# Reading a minibinder's interface with a bacterial mRNA interferase

The starting design is a 70-residue minibinder that lays two helices and their connecting loop against a bacterial mRNA interferase. All structures and binding effects here are computed, not measured, and may be mistaken.

Target sequence: MLSHPPRQWHVYVVDLAPRVGTKPGKQRPCIAVQPSEFAEAGHPSTVILPLTSRVIPTDAFPLRVRIPAGVGGLKRESDALVDQILAWDNSLFREELGWLPEAVQDALRRAMIDFLDLGE

Starting binder: HRTYREKVQRLNLLEQLHLFGEGEDEDDGALTEEDEAELFRLAGEVSAEYRARRFVRRNFGEEVEDAIFQ

The two are predicted to dock like this:
Amino acid sequence: MLSHPPRQWHVYVVDLAPRVGTKPGKQRPCIAVQPSEFAEAGHPSTVILPLTSRVIPTDAFPLRVRIPAGVGGLKRESDALVDQILAWDNSLFREELGWLPEAVQDALRRAMIDFLDLGE
Amino acid sequence: HRTYREKVQRLNLLEQLHLFGEGEDEDDGALTEEDEAELFRLAGEVSAEYRARRFVRRNFGEEVEDAIFQ
Repeated sequence: MLSHPPRQWHVYVVDLAPRVGTKPGKQRPCIAVQPSEFAEAGHPSTVILPLTSRVIPTDAFPLRVRIPAGVGGLKRESDALVDQILAWDNSLFREELGWLPEAVQDALRRAMIDFLDLGE
Repeated sequence: HRTYREKVQRLNLLEQLHLFGEGEDEDDGALTEEDEAELFRLAGEVSAEYRARRFVRRNFGEEVEDAIFQ
């Protein structure tokens, strides 16, 4: 269990498949993109981007953003899946892996702005 | 021939199976090697067409986009 609510721009191990009784959940690294203050105020869920280490060799902007190995506590090079953005219950966040540097945050901002049509 | 709509829907299905499907490891999923190769192709194809459609819509409007891409 986390010692604090999920914090923006941190990578977490998140339980994404907890829905069946005795079935093991499927845990996956995810990026918290929701402002930290909202979870600190008691909001029970956090908006995330799932990560996959099954990276593709071609440009997938804005659907994917490449995260280098070693960044954010990730052991392997990963893609953040922008089109799979979702809100997830804070109780299913299992471990904090690390913080993303500003350059990676900016790449994620640009992809989300484009995908969600939030510019101009 | 798959339409853009069919490609988008198929990409999402494969991504959902990868992300939420049964598996012991974070990168193990329900996908076969063939489905994973399809996922890789679709991610590239859909993203490229998405970018092209957005470019046309932003510069020329929705009616022109519809005419060009059907």

On the binder's first helix, L19 nestles among target R28, P50, L81 and Q84. The acidic loop meets target lysines and arginines, and the second helix runs from target I56 past P62 to D114 and D117.

Each variant is compared with its parent, the best design so far. Residues belong to the binder unless marked as the target's.

## H18F+F40W+R51E

Q: What do two aromatic replacements and a charge reversal do?

A: H18F+F40W+R51E ranks lower than the parent. F18 gives up a hydrogen bond to target T52, and W40 shifts its packing from target R54 toward P57. E51 loses a bond to target F61's backbone and sits near target D114, where like charges may repel.

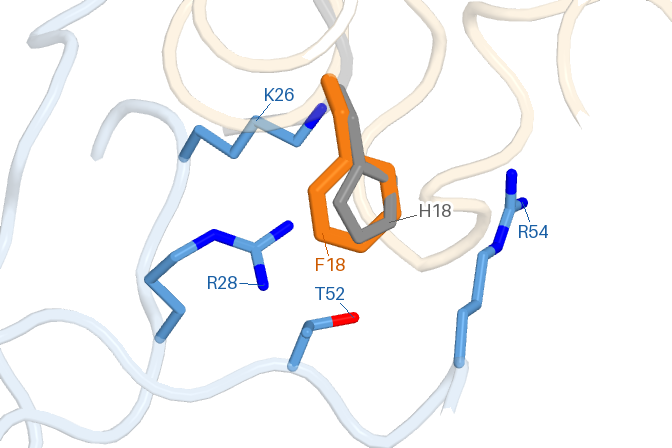
H18F beside target K26, R28, T52 and R54, with the old side chain gray, the new one orange and target residues blue. In every panel, a dashed line is a polar contact in that particular model; the discussion ignores those that don't recur across predictions.

## L19Y+G21D+Y50N

Q: How does changing both helices and the loop play out?

A: L19Y+G21D+Y50N is predicted to bind far worse. No reliable pose emerges, so the causes are guesses. Tyrosine may crowd L19's pocket, aspartate may restrict the loop, and asparagine lacks the ring that Y50 rests on target P62 and F115.

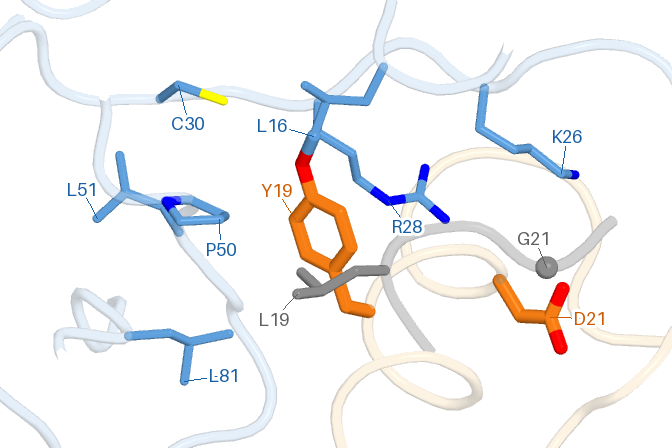
L19Y and G21D with target K26, R28, P50 and L81.

## D27W+R51A

Q: What if two charged side chains become hydrophobic?

A: D27W+R51A ranks lower. W27 lies against target R28 and P29, abandoning hydrogen bonds to target S53 and a salt bridge to target R76. A51 hardly reaches target F61. The new packing apparently cannot cover these losses.

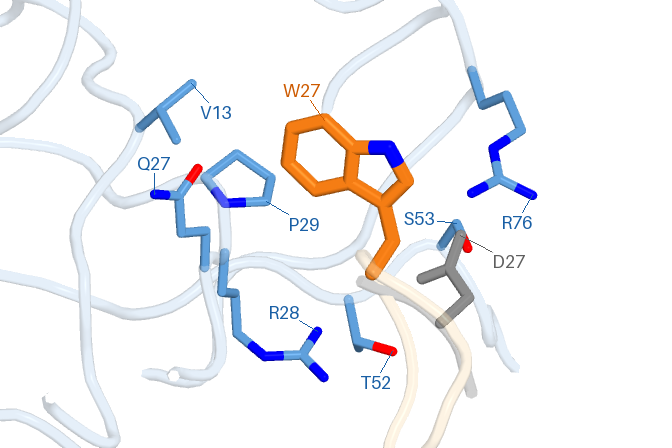
D27W among target R28, P29, S53 and R76.

## L19F+R58Y

Q: How do rings fare at positions 19 and 58?

A: Predicted binding is far worse for L19F+R58Y, which cannot be placed with confidence. R58 only grazes the target in the parent, so suspicion falls on L19. Its pocket may exclude rings, though neither aromatic replacement is tested alone.

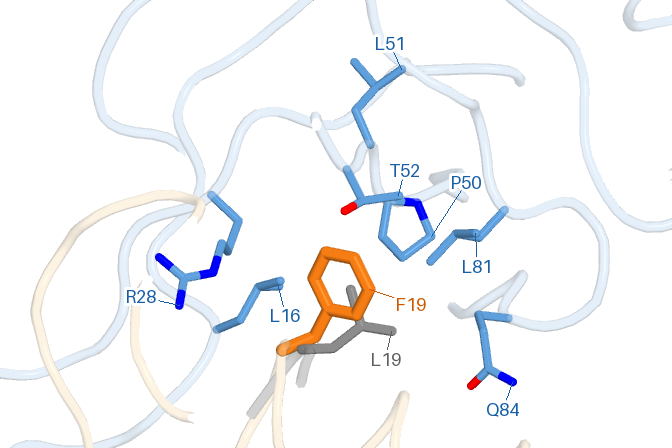
L19F with target R28, P50, L81 and Q84.

## V46L+S47N+R54A

Q: What comes of three replacements along the second helix?

A: V46L+S47N+R54A ranks far lower, and its pose is uncertain. V46 and S47 sit against target L63 in the parent, where larger side chains may not fit. Alanine also cannot keep R54's salt bridges to target D114 and D117.

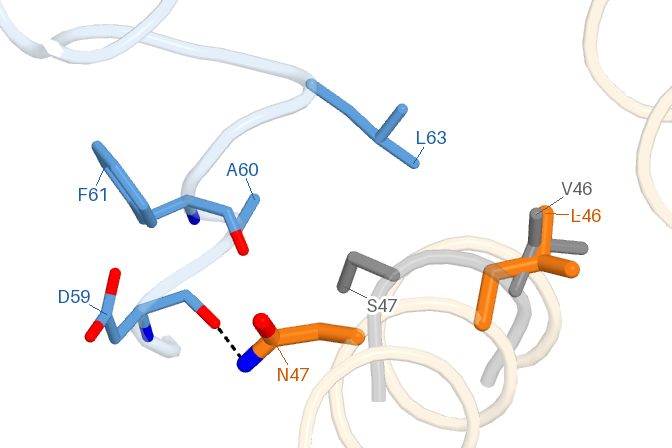
S47N and V46L near target A60, F61 and L63.

## D27G+R58K

Q: What happens with glycine in the loop and lysine at 58?

A: D27G+R58K ranks about level with the parent and is not kept. The loop loses its links to target S53 and R76, while K58 gains a salt bridge to target D117. The effects may cancel, or both may be small.

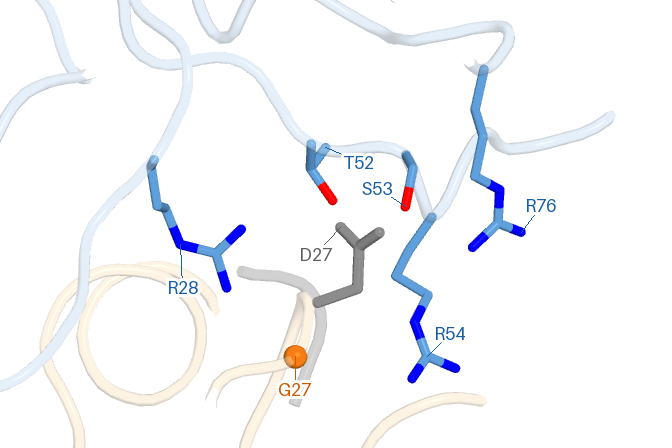
D27G beside target R28, S53 and R76.

## Q16Y+S47A

Q: What if one side chain grows and another shrinks?

A: Q16Y+S47A is predicted to bind better and becomes the parent. Y16 drops a hydrogen bond to target Q84 and finds no lasting partner. A47 keeps serine's packing on target A60 and L63. A methyl group plausibly suits that nonpolar patch, although the pairing leaves the credit open.

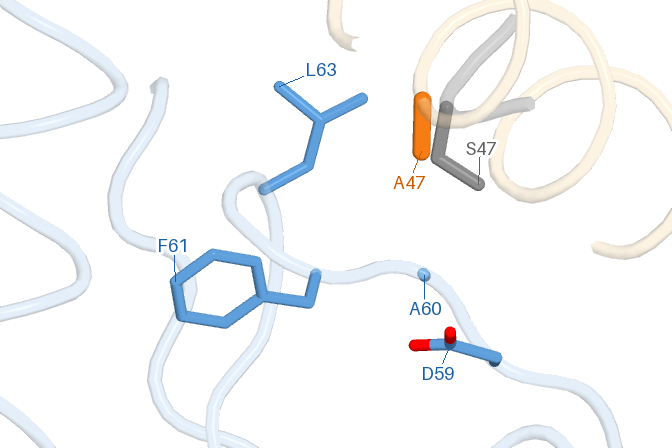
S47A with target A60, F61 and L63.

## E22D+R58F

Q: How does a shorter acid combine with phenylalanine at 58?

A: E22D+R58F ranks far lower. D22 leaves target K23 to pair with target R19. F58 loses the salt bridge to target D117 and the bond to target G119's backbone that arginine makes in this parent, suggesting that positive charge matters here.

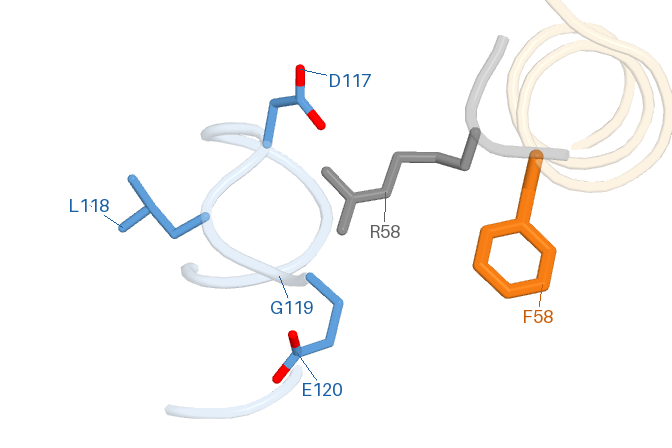
R58F near target D117, G119 and E120.

## F20N+D25A+A47L

Q: What follows from trimming positions 20 and 25 while enlarging 47?

A: F20N+D25A+A47L is expected to bind far worse, and it has no dependable pose. Asparagine probably sacrifices F20's packing on target L16, and leucine may overfill the space beside target A60 and L63. D25 has little contact to lose.

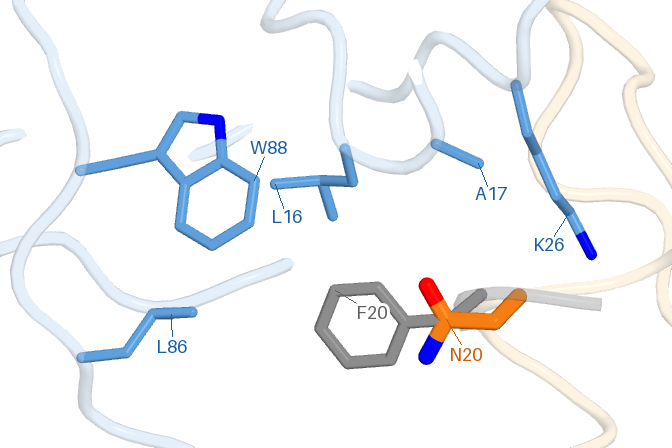
F20N laid onto the parent's pose, with target L16, L86 and W88.

## F40R+Y50N

Q: What if two aromatic residues turn polar?

A: F40R+Y50N ranks far below the parent. R40 keeps target I56 but lets go of target R54 and V55. N50 still touches target P62 but loses target F115 and the hydrogen bonds to the target backbone. Both sites seem to favor broad rings.

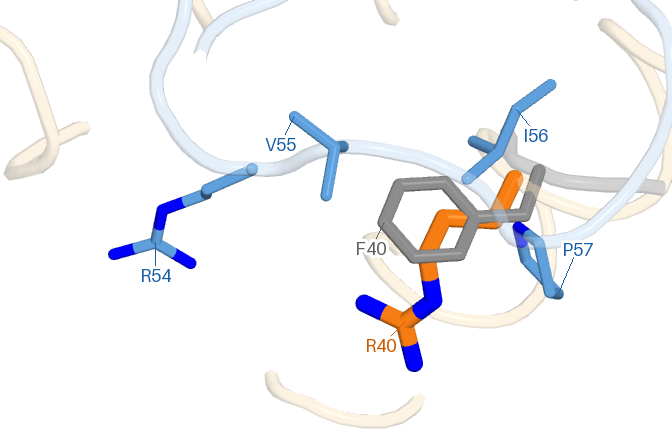
F40R alongside target R54, V55, I56 and P57.

## L11N+R57Y

Q: How do replacements at the interface's margins fare?

A: L11N+R57Y is predicted to bind far worse, with no trustworthy pose. Tyrosine cannot form R57's salt bridge to target D117, while L11 only brushes target L63 and D83. These contacts hardly explain so large a drop.

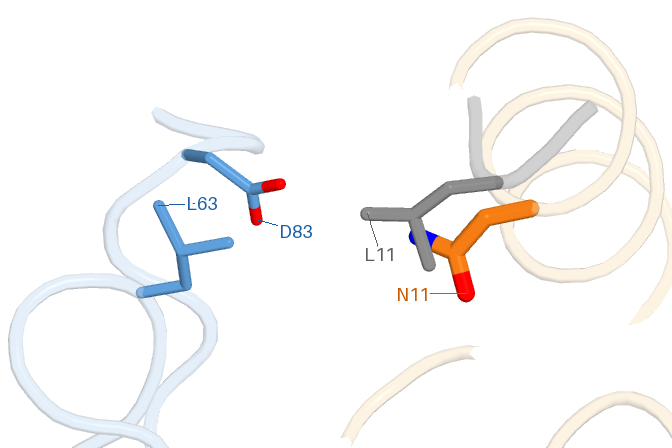
L11N near target L63 and D83.

## E26D+G44E

Q: What does shortening one acid and adding another do?

A: E26D+G44E leaves the ranking essentially unchanged, so the parent stays. D26 loses contact with target R28 and P29, while E44 settles against target T58, perhaps an even trade.

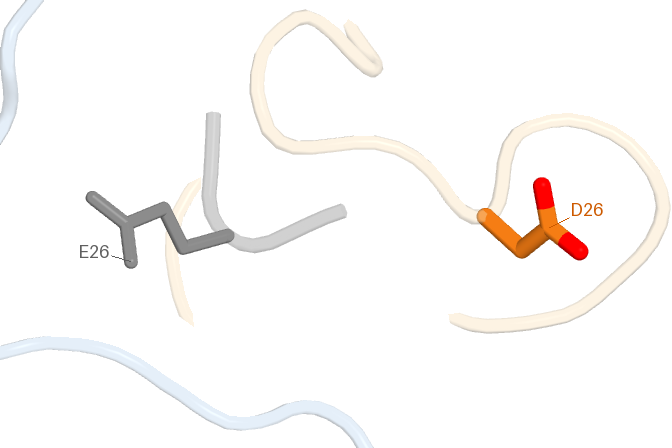
E26D with the old binder laid onto the new pose and no target residue close enough to draw.

## L13E+Y16Q+Q70N

Q: What happens when glutamine returns to 16 alongside two other replacements?

A: L13E+Y16Q+Q70N ranks higher, and all three carry forward. Q16 regains its hydrogen bond to target Q84, a plausible source of the gain. Positions 13 and 70 hold no steady target contact before or after, though indirect effects remain possible.

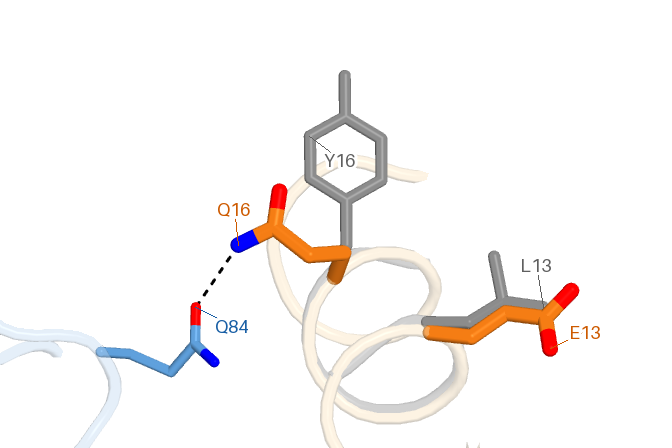
Y16Q and L13E with target Q84.

## E22D+F40D

Q: How does aspartate fare at both 22 and 40?

A: Modelled binding is worse with E22D+F40D. D22 loses a salt bridge to target K23. D40 gains one to target R54 but stops packing on target V55 and P57, suggesting that a charge pair is a poor substitute for the ring's coverage.

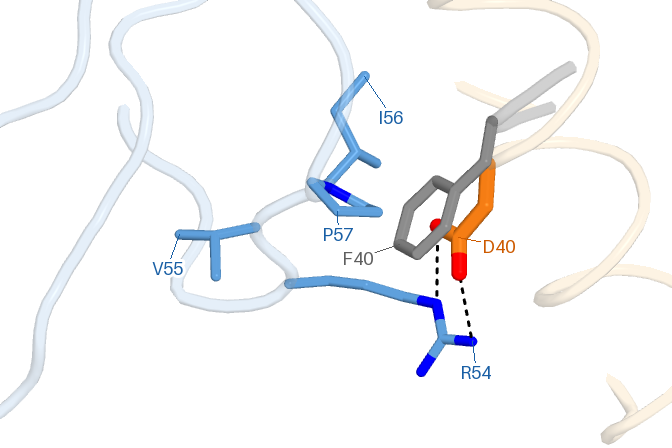
F40D beside target R54, V55, I56 and P57.

## Y50W+A52R

Q: What do a larger ring and a nearby arginine bring?

A: Y50W+A52R ranks lower. W50 still rests on target P62 and F115, but it hydrogen-bonds to target D114 in place of tyrosine's bonds to the backbone of target D114 and F115. R52 finds no stable partner, so the missing hydroxyl is the likelier cause.

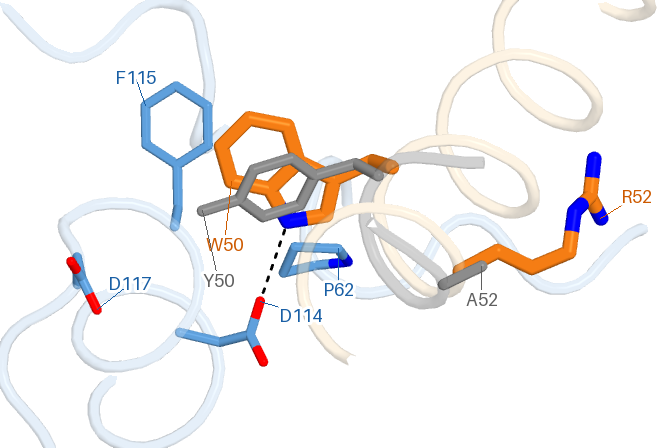
Y50W and A52R with target P62, D114 and F115.

## L17A+R58M

Q: What if 17 shrinks and 58 becomes neutral?

A: L17A+R58M is predicted to bind worse. A17 gives up only a glancing contact with target K26. Methionine has much of arginine's length but loses its links to target D117, G119 and E120, again pointing toward charge at 58.

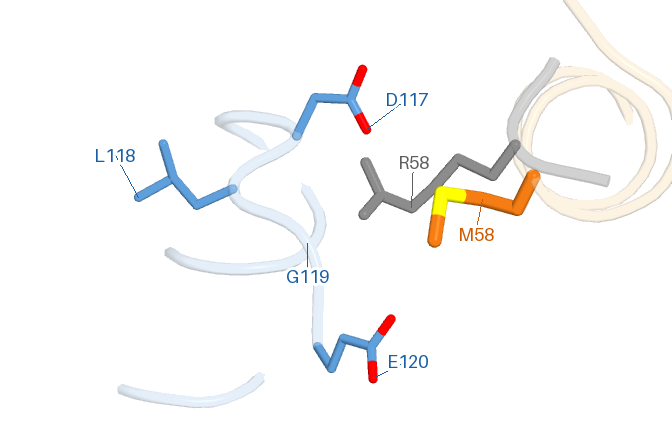
R58M near target D117, G119 and E120.

## G44E+R54L

Q: How does glutamate at 44 pair with leucine at 54?

A: G44E+R54L ranks higher and is kept. E44 again meets target T58. L54 lies against target D114 and D117 without arginine's salt bridges, while R58 gains one to target D114. Neighboring arginines may supply enough charge, though neither replacement is tested alone.

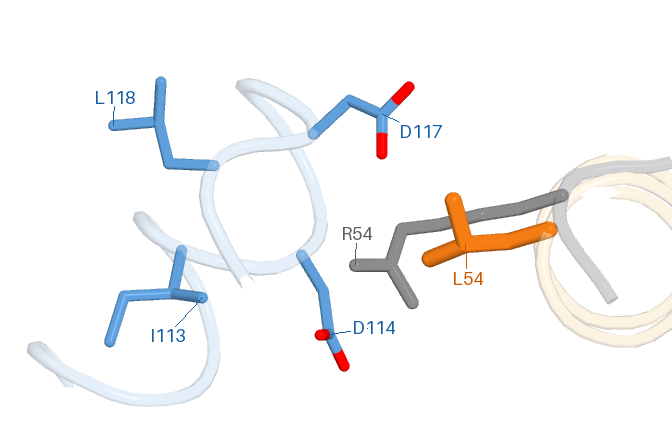
R54L among target I113, D114, D117 and L118.

## F40V+R58K

Q: What do smaller side chains of similar character do?

A: F40V+R58K ranks lower than its parent. V40 reaches only target I56, where phenylalanine spans target R54 through P57. K58 keeps the salt bridge to target D117 and adds contact with target G119, but loses the bridge to target D114. Either replacement could contribute.

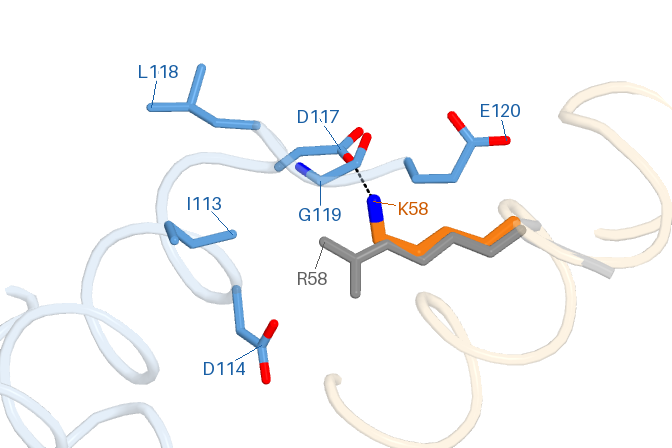
R58K with target D114, D117 and G119.

## L13E+G44E+S47A+R54L+Q70N

The best design overall is the G44E+R54L variant, which differs from the start by these five replacements. It ranks far higher than the starting design, and its interface is predicted with confidence.

Final binder: HRTYREKVQRLNELEQLHLFGEGEDEDDGALTEEDEAELFRLAEEVAAEYRARLFVRRNFGEEVEDAIFN

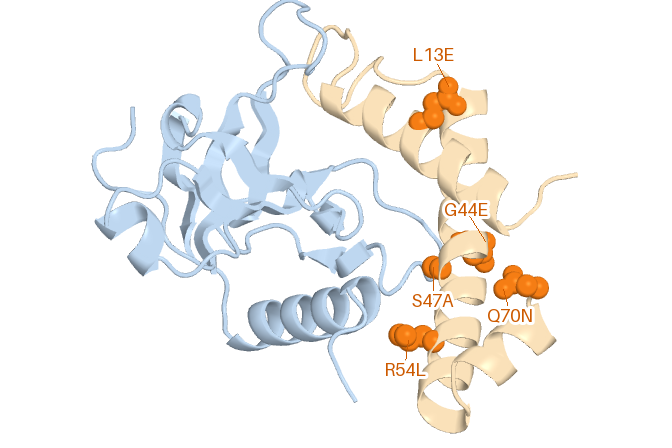
The whole final complex, with the target pale blue, the binder pale orange and side chains that differ from the start as orange spheres.

## What this target wants from a binder

The predictions favor hydrophobic side chains of well-matched size: leucine at 19 against target P50 and L81, phenylalanine at 40 across target R54 through P57, and a small alanine at 47 beside target A60 and L63. Tyrosine at 50 offers both a ring for target P62 and F115 and a hydroxyl for the target backbone.

Around these, the favored design keeps glutamine at 16 for target Q84, histidine at 18 for target T52, and an acidic loop near target R28. Arginines at 51, 57 and 58 face the target's acidic D59, D114 and D117, while 54 can be leucine.

The predictions discourage rings at 19, bulk at 47, small or charged residues at 40, replacing Y50, and removing positive charge at 51, 57 or 58. Because every variant combines replacements, each of these preferences remains an inference.